The target was a fibronectin-binding protein from Rhodobacterales.

Target sequence: MIPRLAFATLIATTPAFADISGSYDAQGRNPDGSGYSGTVQIVEANGMVSVDWRVGSQNYSGKGPVNGDVVTVDWGQRDPVVYVIMPDGELHGTWADGAGLEKLTPR

Starting nanobody (VHH) sequence: QLQLVESGGGLVQAGGSMRLSCAASGSIPFPYNGWHRQAPGKQRELVAAITNGRTDYDDSVKGRFTISRDNTKNTVYLQMNSLKVEDTAVYYCARSANFNPDGDLYWGQGTQVTVSS

Predicted structure:
Amino acid sequence: MIPRLAFATLIATTPAFADISGSYDAQGRNPDGSGYSGTVQIVEANGMVSVDWRVGSQNYSGKGPVNGDVVTVDWGQRDPVVYVIMPDGELHGTWADGAGLEKLTPR
Amino acid sequence: QLQLVESGGGLVQAGGSMRLSCAASGSIPFPYNGWHRQAPGKQRELVAAITNGRTDYDDSVKGRFTISRDNTKNTVYLQMNSLKVEDTAVYYCARSANFNPDGDLYWGQGTQVTVSS
């Protein structure tokens, strides 16, 4: 009788894409204290996001890394947009070095 | 207080070039930046706008004018080439620190651009 050797097969799984990918409603506060609303599209791939904002008649775009629960988005200004990914799937963020605020709620 | 300072205007012959600058005092970032112009007896009109490297132009200036931004100097520029007499106007920079700039733009004092034939 030849004993059977059991080999543990390590199944390599690719990281799930689109953990935060999707459409969001944005609610924010401008540096002057006035509120705004809009929509945001996020595409996440390979630890990077692409973010597209639509706020009033204006469009903005940005890209940046996801490190843990923190998303850092270079949108062409001196200061990035920085989000924290919340347990409920909301993104809570700052822009303009904390003078602006934004909350993203999954649609 | 925040101030926007425009410079670079003046008299130029048709076909010539001119560069306008709009510098902001302080370090407040401006996600929205634009140039408007107002010819005598006309309403102020948008000429060009820029957000995070995207640019939009009025059809009358496409291919001749270029808006650009230097974030390290908090300055927005308008390069005007192939100038025409109909480009004669007071040019104003208009900038917003808000994501939604409707109604609350910061305006420069205006700089005269005169294009002679």

All structures and binding outcomes described here were predicted by computer, and none was measured in the laboratory.

## Round 1: Positions 32, 100 and 101

The binder received Y32→F in CDR1 with N100→Y and P101→L in CDR3, and predicted affinity fell. Its Y32 and P101 had both rested against target Q58, while its N100 only grazed target N30, Y36 and V55. The variant could not be placed reliably on the target, so the loss could not be traced to any contact. The starting design remained the reference, the best design so far.

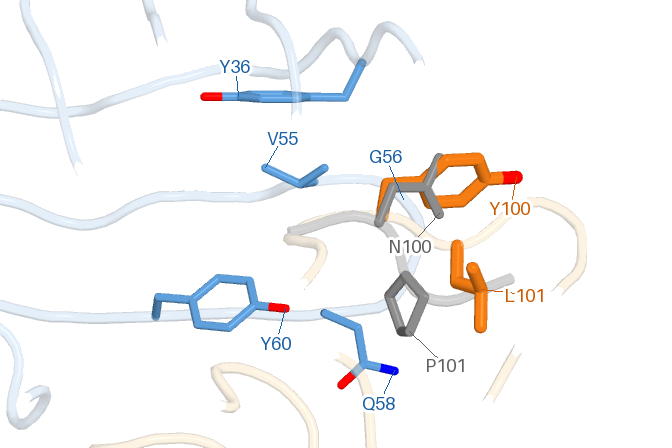
Binder N100→Y and P101→L near target Y36, V55 and Q58, with old side chains gray, new ones orange and target residues blue. Here and below, any dashes link polar atoms that lie close in one sampled model; some don't hold up in repeat predictions, and the text doesn't count them.

## Round 2: Three substitutions in CDR1

With S27→T, P31→K and Y32→N, the binder ranked worse, and the reference stood. Binder S27 had hydrogen-bonded through its backbone to target R78, and binder P31 had lain against target Y60 and W75. A charged lysine may have suited that aromatic surface less than a compact proline, but no dependable model of the complex emerged to support this.

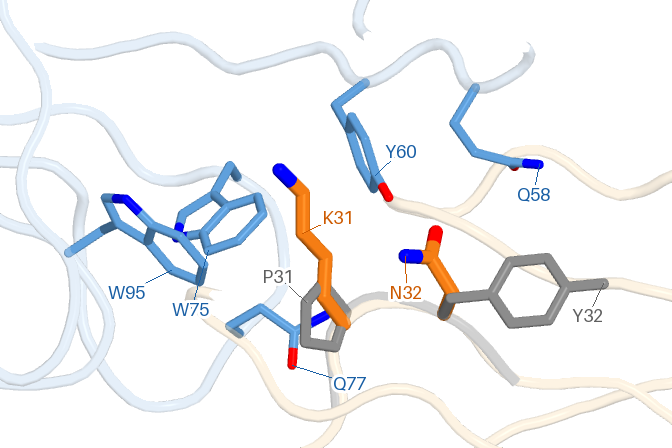
Binder P31→K and Y32→N, laid onto the reference pose, near target Q58, Y60 and W75.

## Round 3: Branched side chains in CDR3

Predicted affinity fell when the binder took A97→L and F99→I, and neither was kept. Binder A97 had only brushed the target, but F99 had sat in a hydrophobic pocket formed by target Y36, W53, V55, Y60, W75 and W95. Its backbone also hydrogen-bonded to target N30 and Y60. The variant's position was uncertain, leaving either crowding by leucine or a poor fit of the β-branched isoleucine as possible causes.

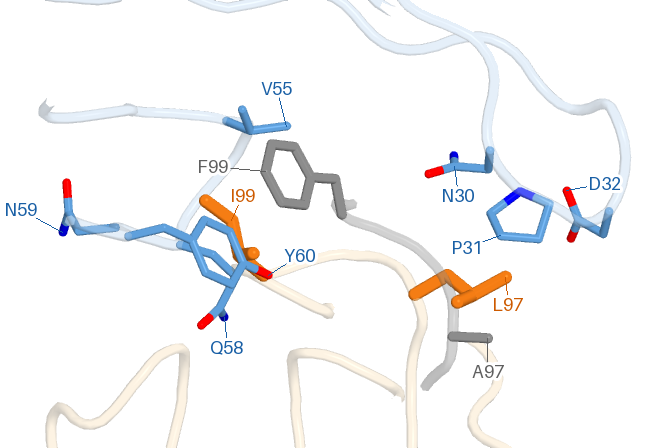
Binder F99→I and A97→L, superimposed on the reference pose, near target N30, P31, V55 and Y60.

## Round 4: One substitution in each CDR

Combining Y32→L, T51→V and D104→H gave a binder that ranked worse and was set aside. In CDR2, binder T51 had touched target Y60 and hydrogen-bonded to the backbone of target N59. Valine has a similar shape but no hydroxyl for that bond. This may have outweighed any relief from removing binder D104, an acid close to target D32, although the new contacts could not be modelled with confidence.

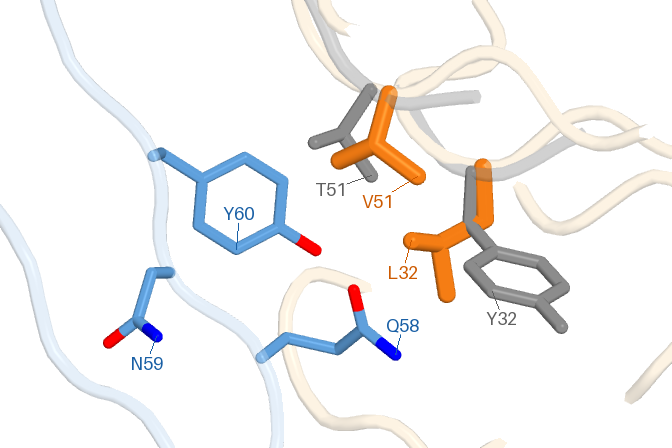
Binder T51→V and Y32→L beside target Q58, N59 and Y60.

## Round 5: Positions 52 and 102

The binder substitutions N52→R in CDR2 and D102→Q in CDR3 lowered predicted affinity, leaving the reference unchanged. Binder N52 had fitted against target W75 and hydrogen-bonded to the backbone of target S61, whereas binder D102 scarcely reached target S57. Arginine was perhaps too long for a site so near the target backbone, though the variant had no well-defined placement.

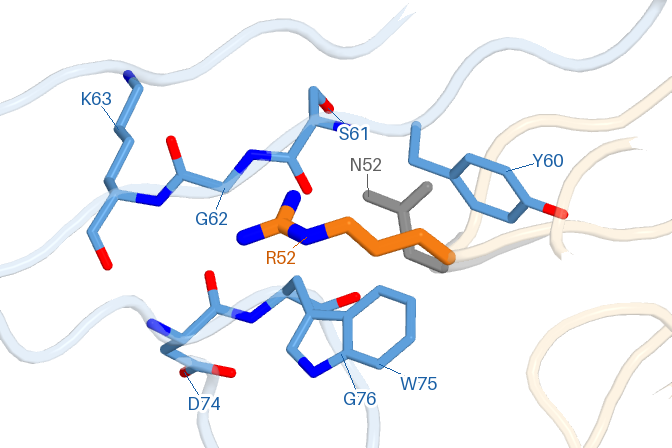
Binder N52→R, overlaid on the reference pose, near target S61, D74 and W75.

## Round 6: Hydrophobic residues at 31 and 52

A binder carrying P31→F and N52→L ranked worse and was dropped. Both original residues had touched target W75. Hydrophobic side chains often pair well with tryptophan, but phenylalanine needs more room than proline, and leucine cannot reproduce asparagine's side-chain hydrogen bond. Without a trustworthy bound structure, both explanations remained tentative.

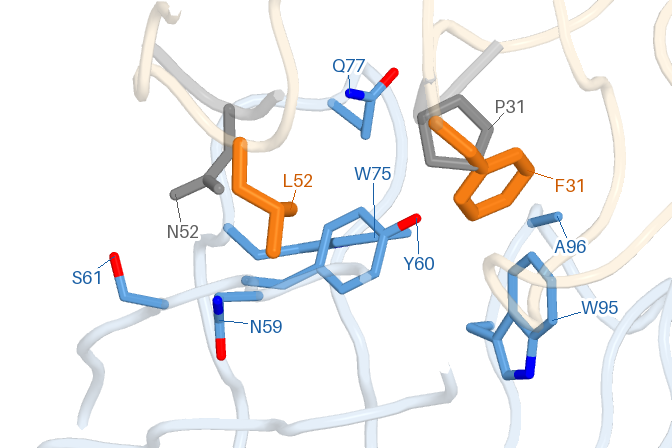
Binder N52→L and P31→F, laid onto the reference pose, near target Y60, S61, W75 and W95.

## Round 7: Methionine at 99

The single substitution F99→M in the binder's CDR3 raised predicted affinity, and the variant became the reference. Methionine touched the same six pocket residues as phenylalanine and retained the backbone hydrogen bonds to target N30 and Y60. The contacts therefore did not explain the gain, although a flexible side chain may have settled more easily among the rings.

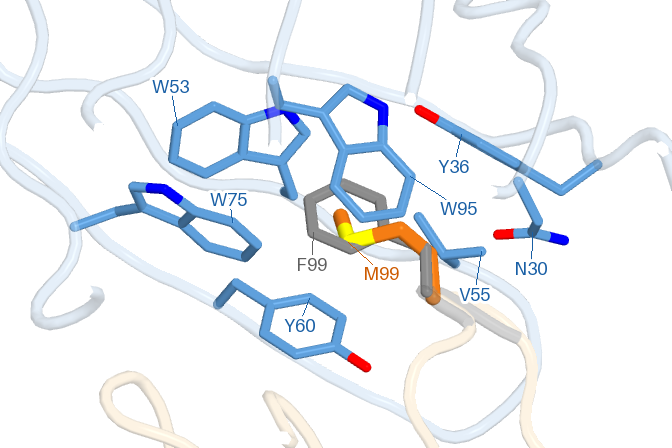
Binder F99→M among target Y36, W53, V55, Y60, W75 and W95.

## Round 8: Isoleucines at 98 and 100

Predicted affinity fell sharply with N98→I and N100→I in the binder's CDR3, so both asparagines stayed. In the reference, binder N98 had touched target N30 and hydrogen-bonded to target D32, while binder N100 had hydrogen-bonded to target N30 and leaned on target Y36. Isoleucine side chains can form neither bond. No reliable complex was obtained, but the result suggested that at least one of these positions needed a polar group.

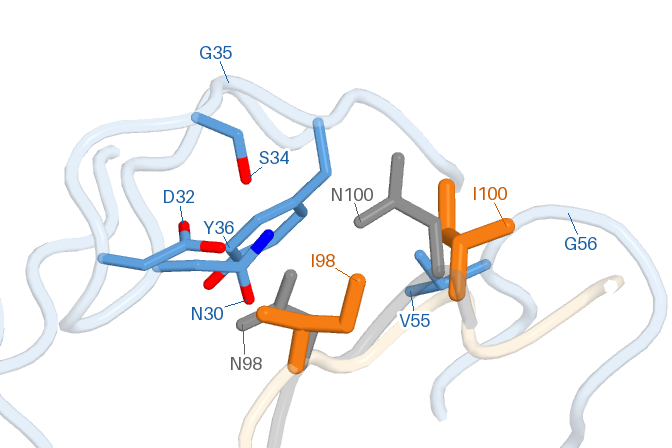
Binder N98→I and N100→I near target N30, D32 and Y36.

## Round 9: Serines at 29 and 52

With P29→S in CDR1 and N52→S in CDR2, the binder ranked far better and became the reference. Position 29 made only glancing contact before and after. Binder S52 kept the hydrogen bond to the backbone of target S61 and the packing against target W75, and now touched target Y60, though it lacked asparagine's other hydrogen bonds.

Elsewhere, binder P31 reached target W95, framework R69 hydrogen-bonded to the backbone of target G76, and framework N71 met target Q77. Binder R54 lost a hydrogen bond to target N59. A smaller residue at 52 or a more flexible CDR1 may have let the binder seat differently, but their effects were not separated.

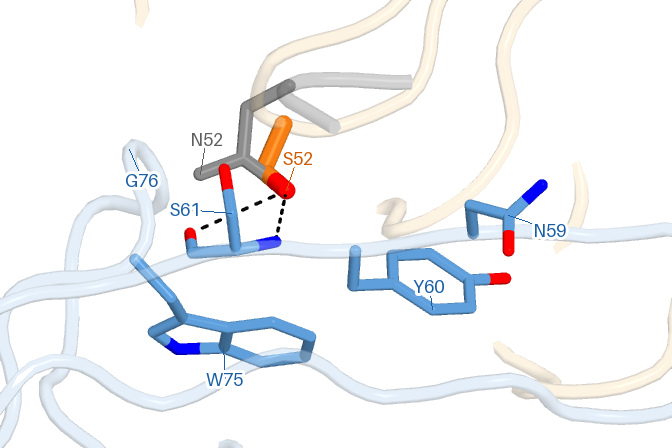
Binder N52→S beside target Y60, S61 and W75.

## Round 10: Positions 99 and 104

Predicted affinity rose when the binder's M99→F was paired with D104→G, and both were carried forward. The pocket contacts were unchanged, while glycine removed a negative charge near target D32. Binder G53 gained a backbone-to-backbone hydrogen bond with target N59, although the packing that binder P31, S52 and N71 had gained in round 9 disappeared. Since phenylalanine alone had ranked below methionine, relief of charge repulsion was the likelier cause.

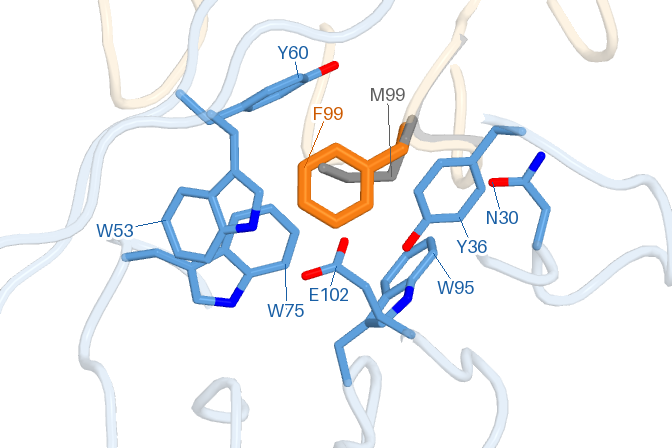
Binder M99→F surrounded by target Y36, W53, Y60, W75 and W95.

## Round 11: Positions 32 and 101

The binder ranked far worse with Y32→Q and P101→V, and the reference was retained. Both new residues still touched target Q58, and the glutamine even hydrogen-bonded to it. Binder N71 also regained target Q77. However, the binder's CDR2 lost backbone hydrogen bonds from S52 to target S61 and from G53 to target N59, along with R54's packing against that same asparagine. One added hydrogen bond apparently could not offset a poorer fit along this target strand.

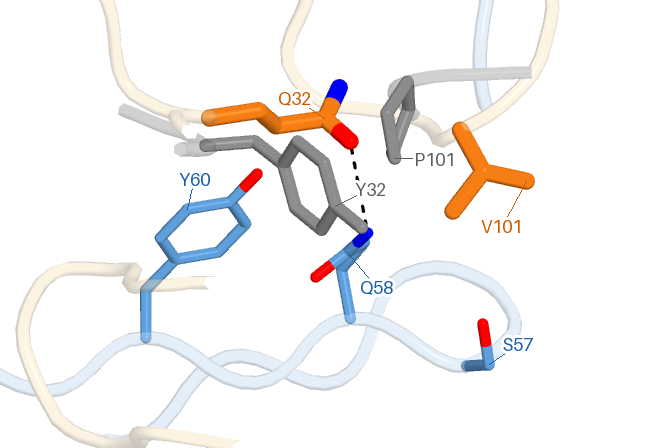
Binder Y32→Q and P101→V near target S57, Q58 and Y60.

## Round 12: Positions 54, 99 and 104

Together, the binder substitutions R54→G, F99→L and G104→N raised predicted affinity and gave a new reference. Binder N104 hydrogen-bonded to target D32, providing a neutral partner where the starting design had a like charge. Binder L99 kept both backbone bonds and every pocket contact except target W53.

Glycine at 54 gave up arginine's contact with target N59, binder S52 lost its backbone bond to target S61, and binder N100 left target Y36. The new bond at 104 plausibly helped offset these losses, but no substitution was tested alone.

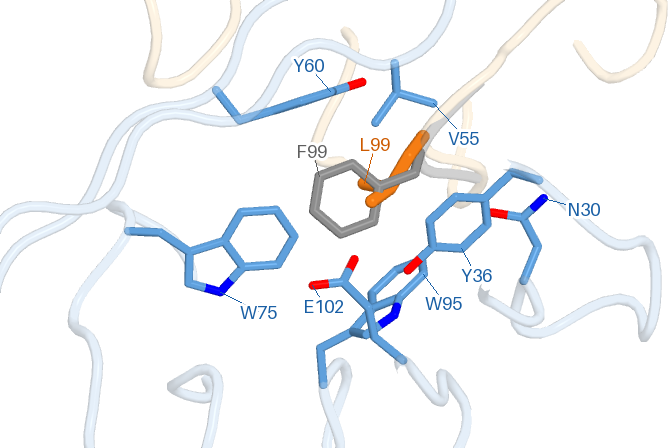
Binder F99→L among target Y36, V55, Y60, W75 and W95.

## Round 13: Aspartate at 29

Predicted affinity was essentially unchanged by S29→D in the binder's CDR1, so serine stayed. It had only skimmed the target loop of Q77, R78 and D79. Aspartate pressed against the first two and hydrogen-bonded to the backbone of target R78, but also brought its charge close to target D79. The added contacts and the repulsion may have cancelled.

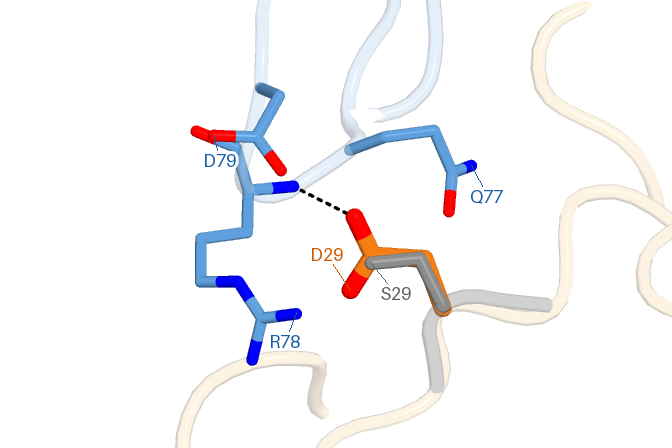
Binder S29→D beside target Q77, R78 and D79.

## Round 14: Positions 29, 32 and 104

A binder with S29→W, Y32→N and N104→H ranked worse and was not kept. Tryptophan lay against target R78, binder N32 hydrogen-bonded to target Q58 and Y60, and binder N100 regained target Y36. On the other hand, histidine lost the hydrogen bond to target D32, and binder S27 lost its backbone bond to target R78. Those bonds, or the tyrosine ring, may have mattered more than the additions.

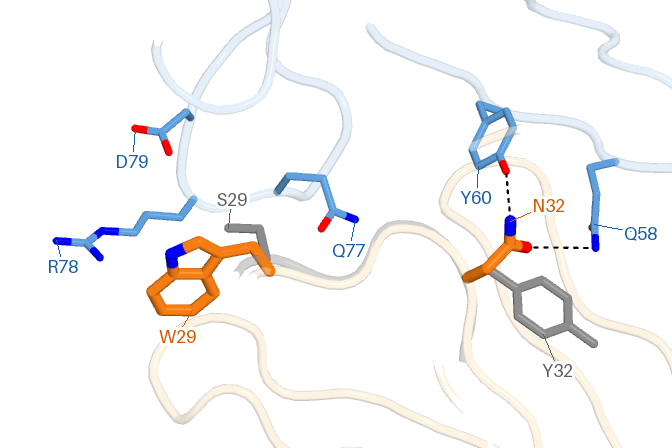
Binder Y32→N and S29→W near target Q58, Y60 and R78.

## Round 15: Positions 31 and 32

Introducing P31→A and Y32→L into the binder lowered predicted affinity, and the reference held. Alanine still touched target Y60 and W75, and leucine still touched target Q58. Binder S29 and the backbone of binder F30 gained hydrogen bonds to target Q77, but binder P101 lost contact with target Q58. The smaller side chains may have packed less snugly against the same partners.

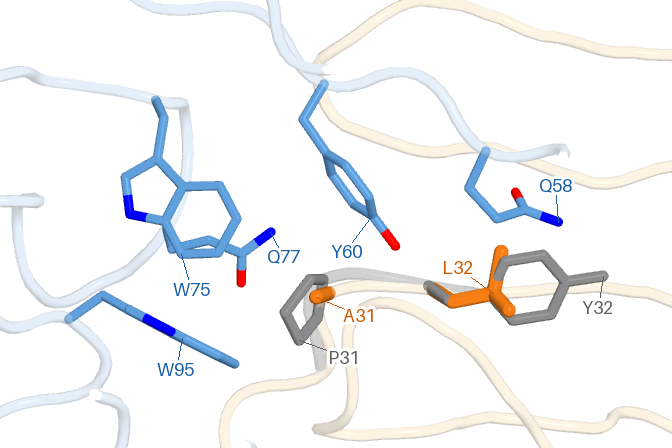
Binder P31→A and Y32→L near target Q58, Y60, W75 and Q77.

## Round 16: Positions 99 and 105

With L99→M and L105→Y in CDR3, the binder ranked about level with the reference, and neither substitution was adopted. Methionine restored contact with target W53, while position 105 made no lasting contact with either side chain. Binder N100 touched target Y36 again, and the backbone of binder F30 bonded to target Q77. These extra contacts brought no clear predicted benefit.

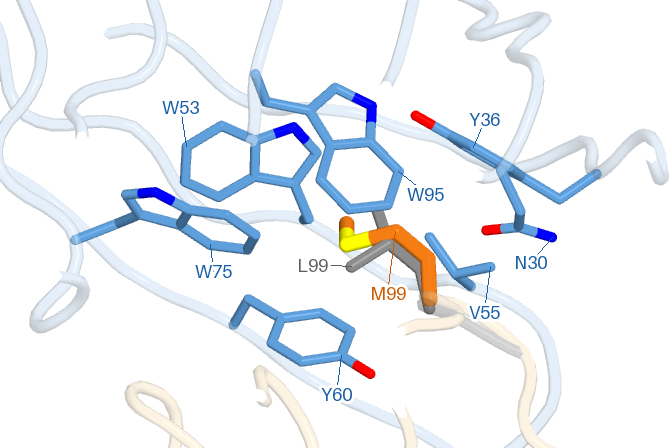
Binder L99→M among target Y36, W53, V55, Y60, W75 and W95.

## The final design and what the predictions favored

The best design overall was that of round 12. It differed from the start by P29→S, N52→S, R54→G, F99→L and D104→N, ranked far better, and had a confidently predicted interface.

Final sequence: QLQLVESGGGLVQAGGSMRLSCAASGSISFPYNGWHRQAPGKQRELVAAITSGGTDYDDSVKGRFTISRDNTKNTVYLQMNSLKVEDTAVYYCARSANLNPDGNLYWGQGTQVTVSS

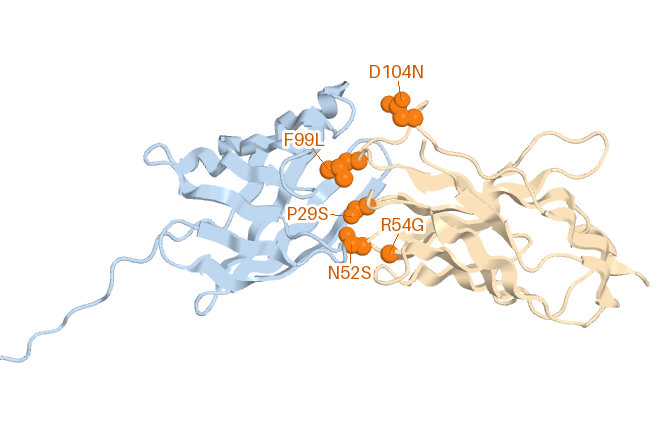
The final complex, with the target pale blue, the binder pale orange and side chains that differ from the start as orange spheres.

The predictions favored a hydrophobic side chain at binder position 99, seated in the target's aromatic pocket. Leucine, methionine and phenylalanine all served, with methionine ahead of phenylalanine in the one direct comparison. Around it they favored neutral hydrogen-bonding residues: binder N98 and N104 for target D32, and binder N100 for target N30.

Along the target strand from Q58 to S61, the preferred binder used small CDR2 residues, T51, S52 and G53, to bond with the target backbone. It kept P31 against target Y60 and W75, and Y32 and P101 against target Q58. Binder S27 and framework N71 held the target loop at R78 and G76.

The features to avoid appeared to be an acid facing target D32, a bulky residue at binder position 52, and hydrophobic replacements for the binder's hydrogen-bonding side chains. Every variant that replaced binder P31, Y32 or P101 also ranked worse. Because these substitutions came in combinations, the individual preferences remained inferences, but added contacts alone did not reliably raise predicted affinity.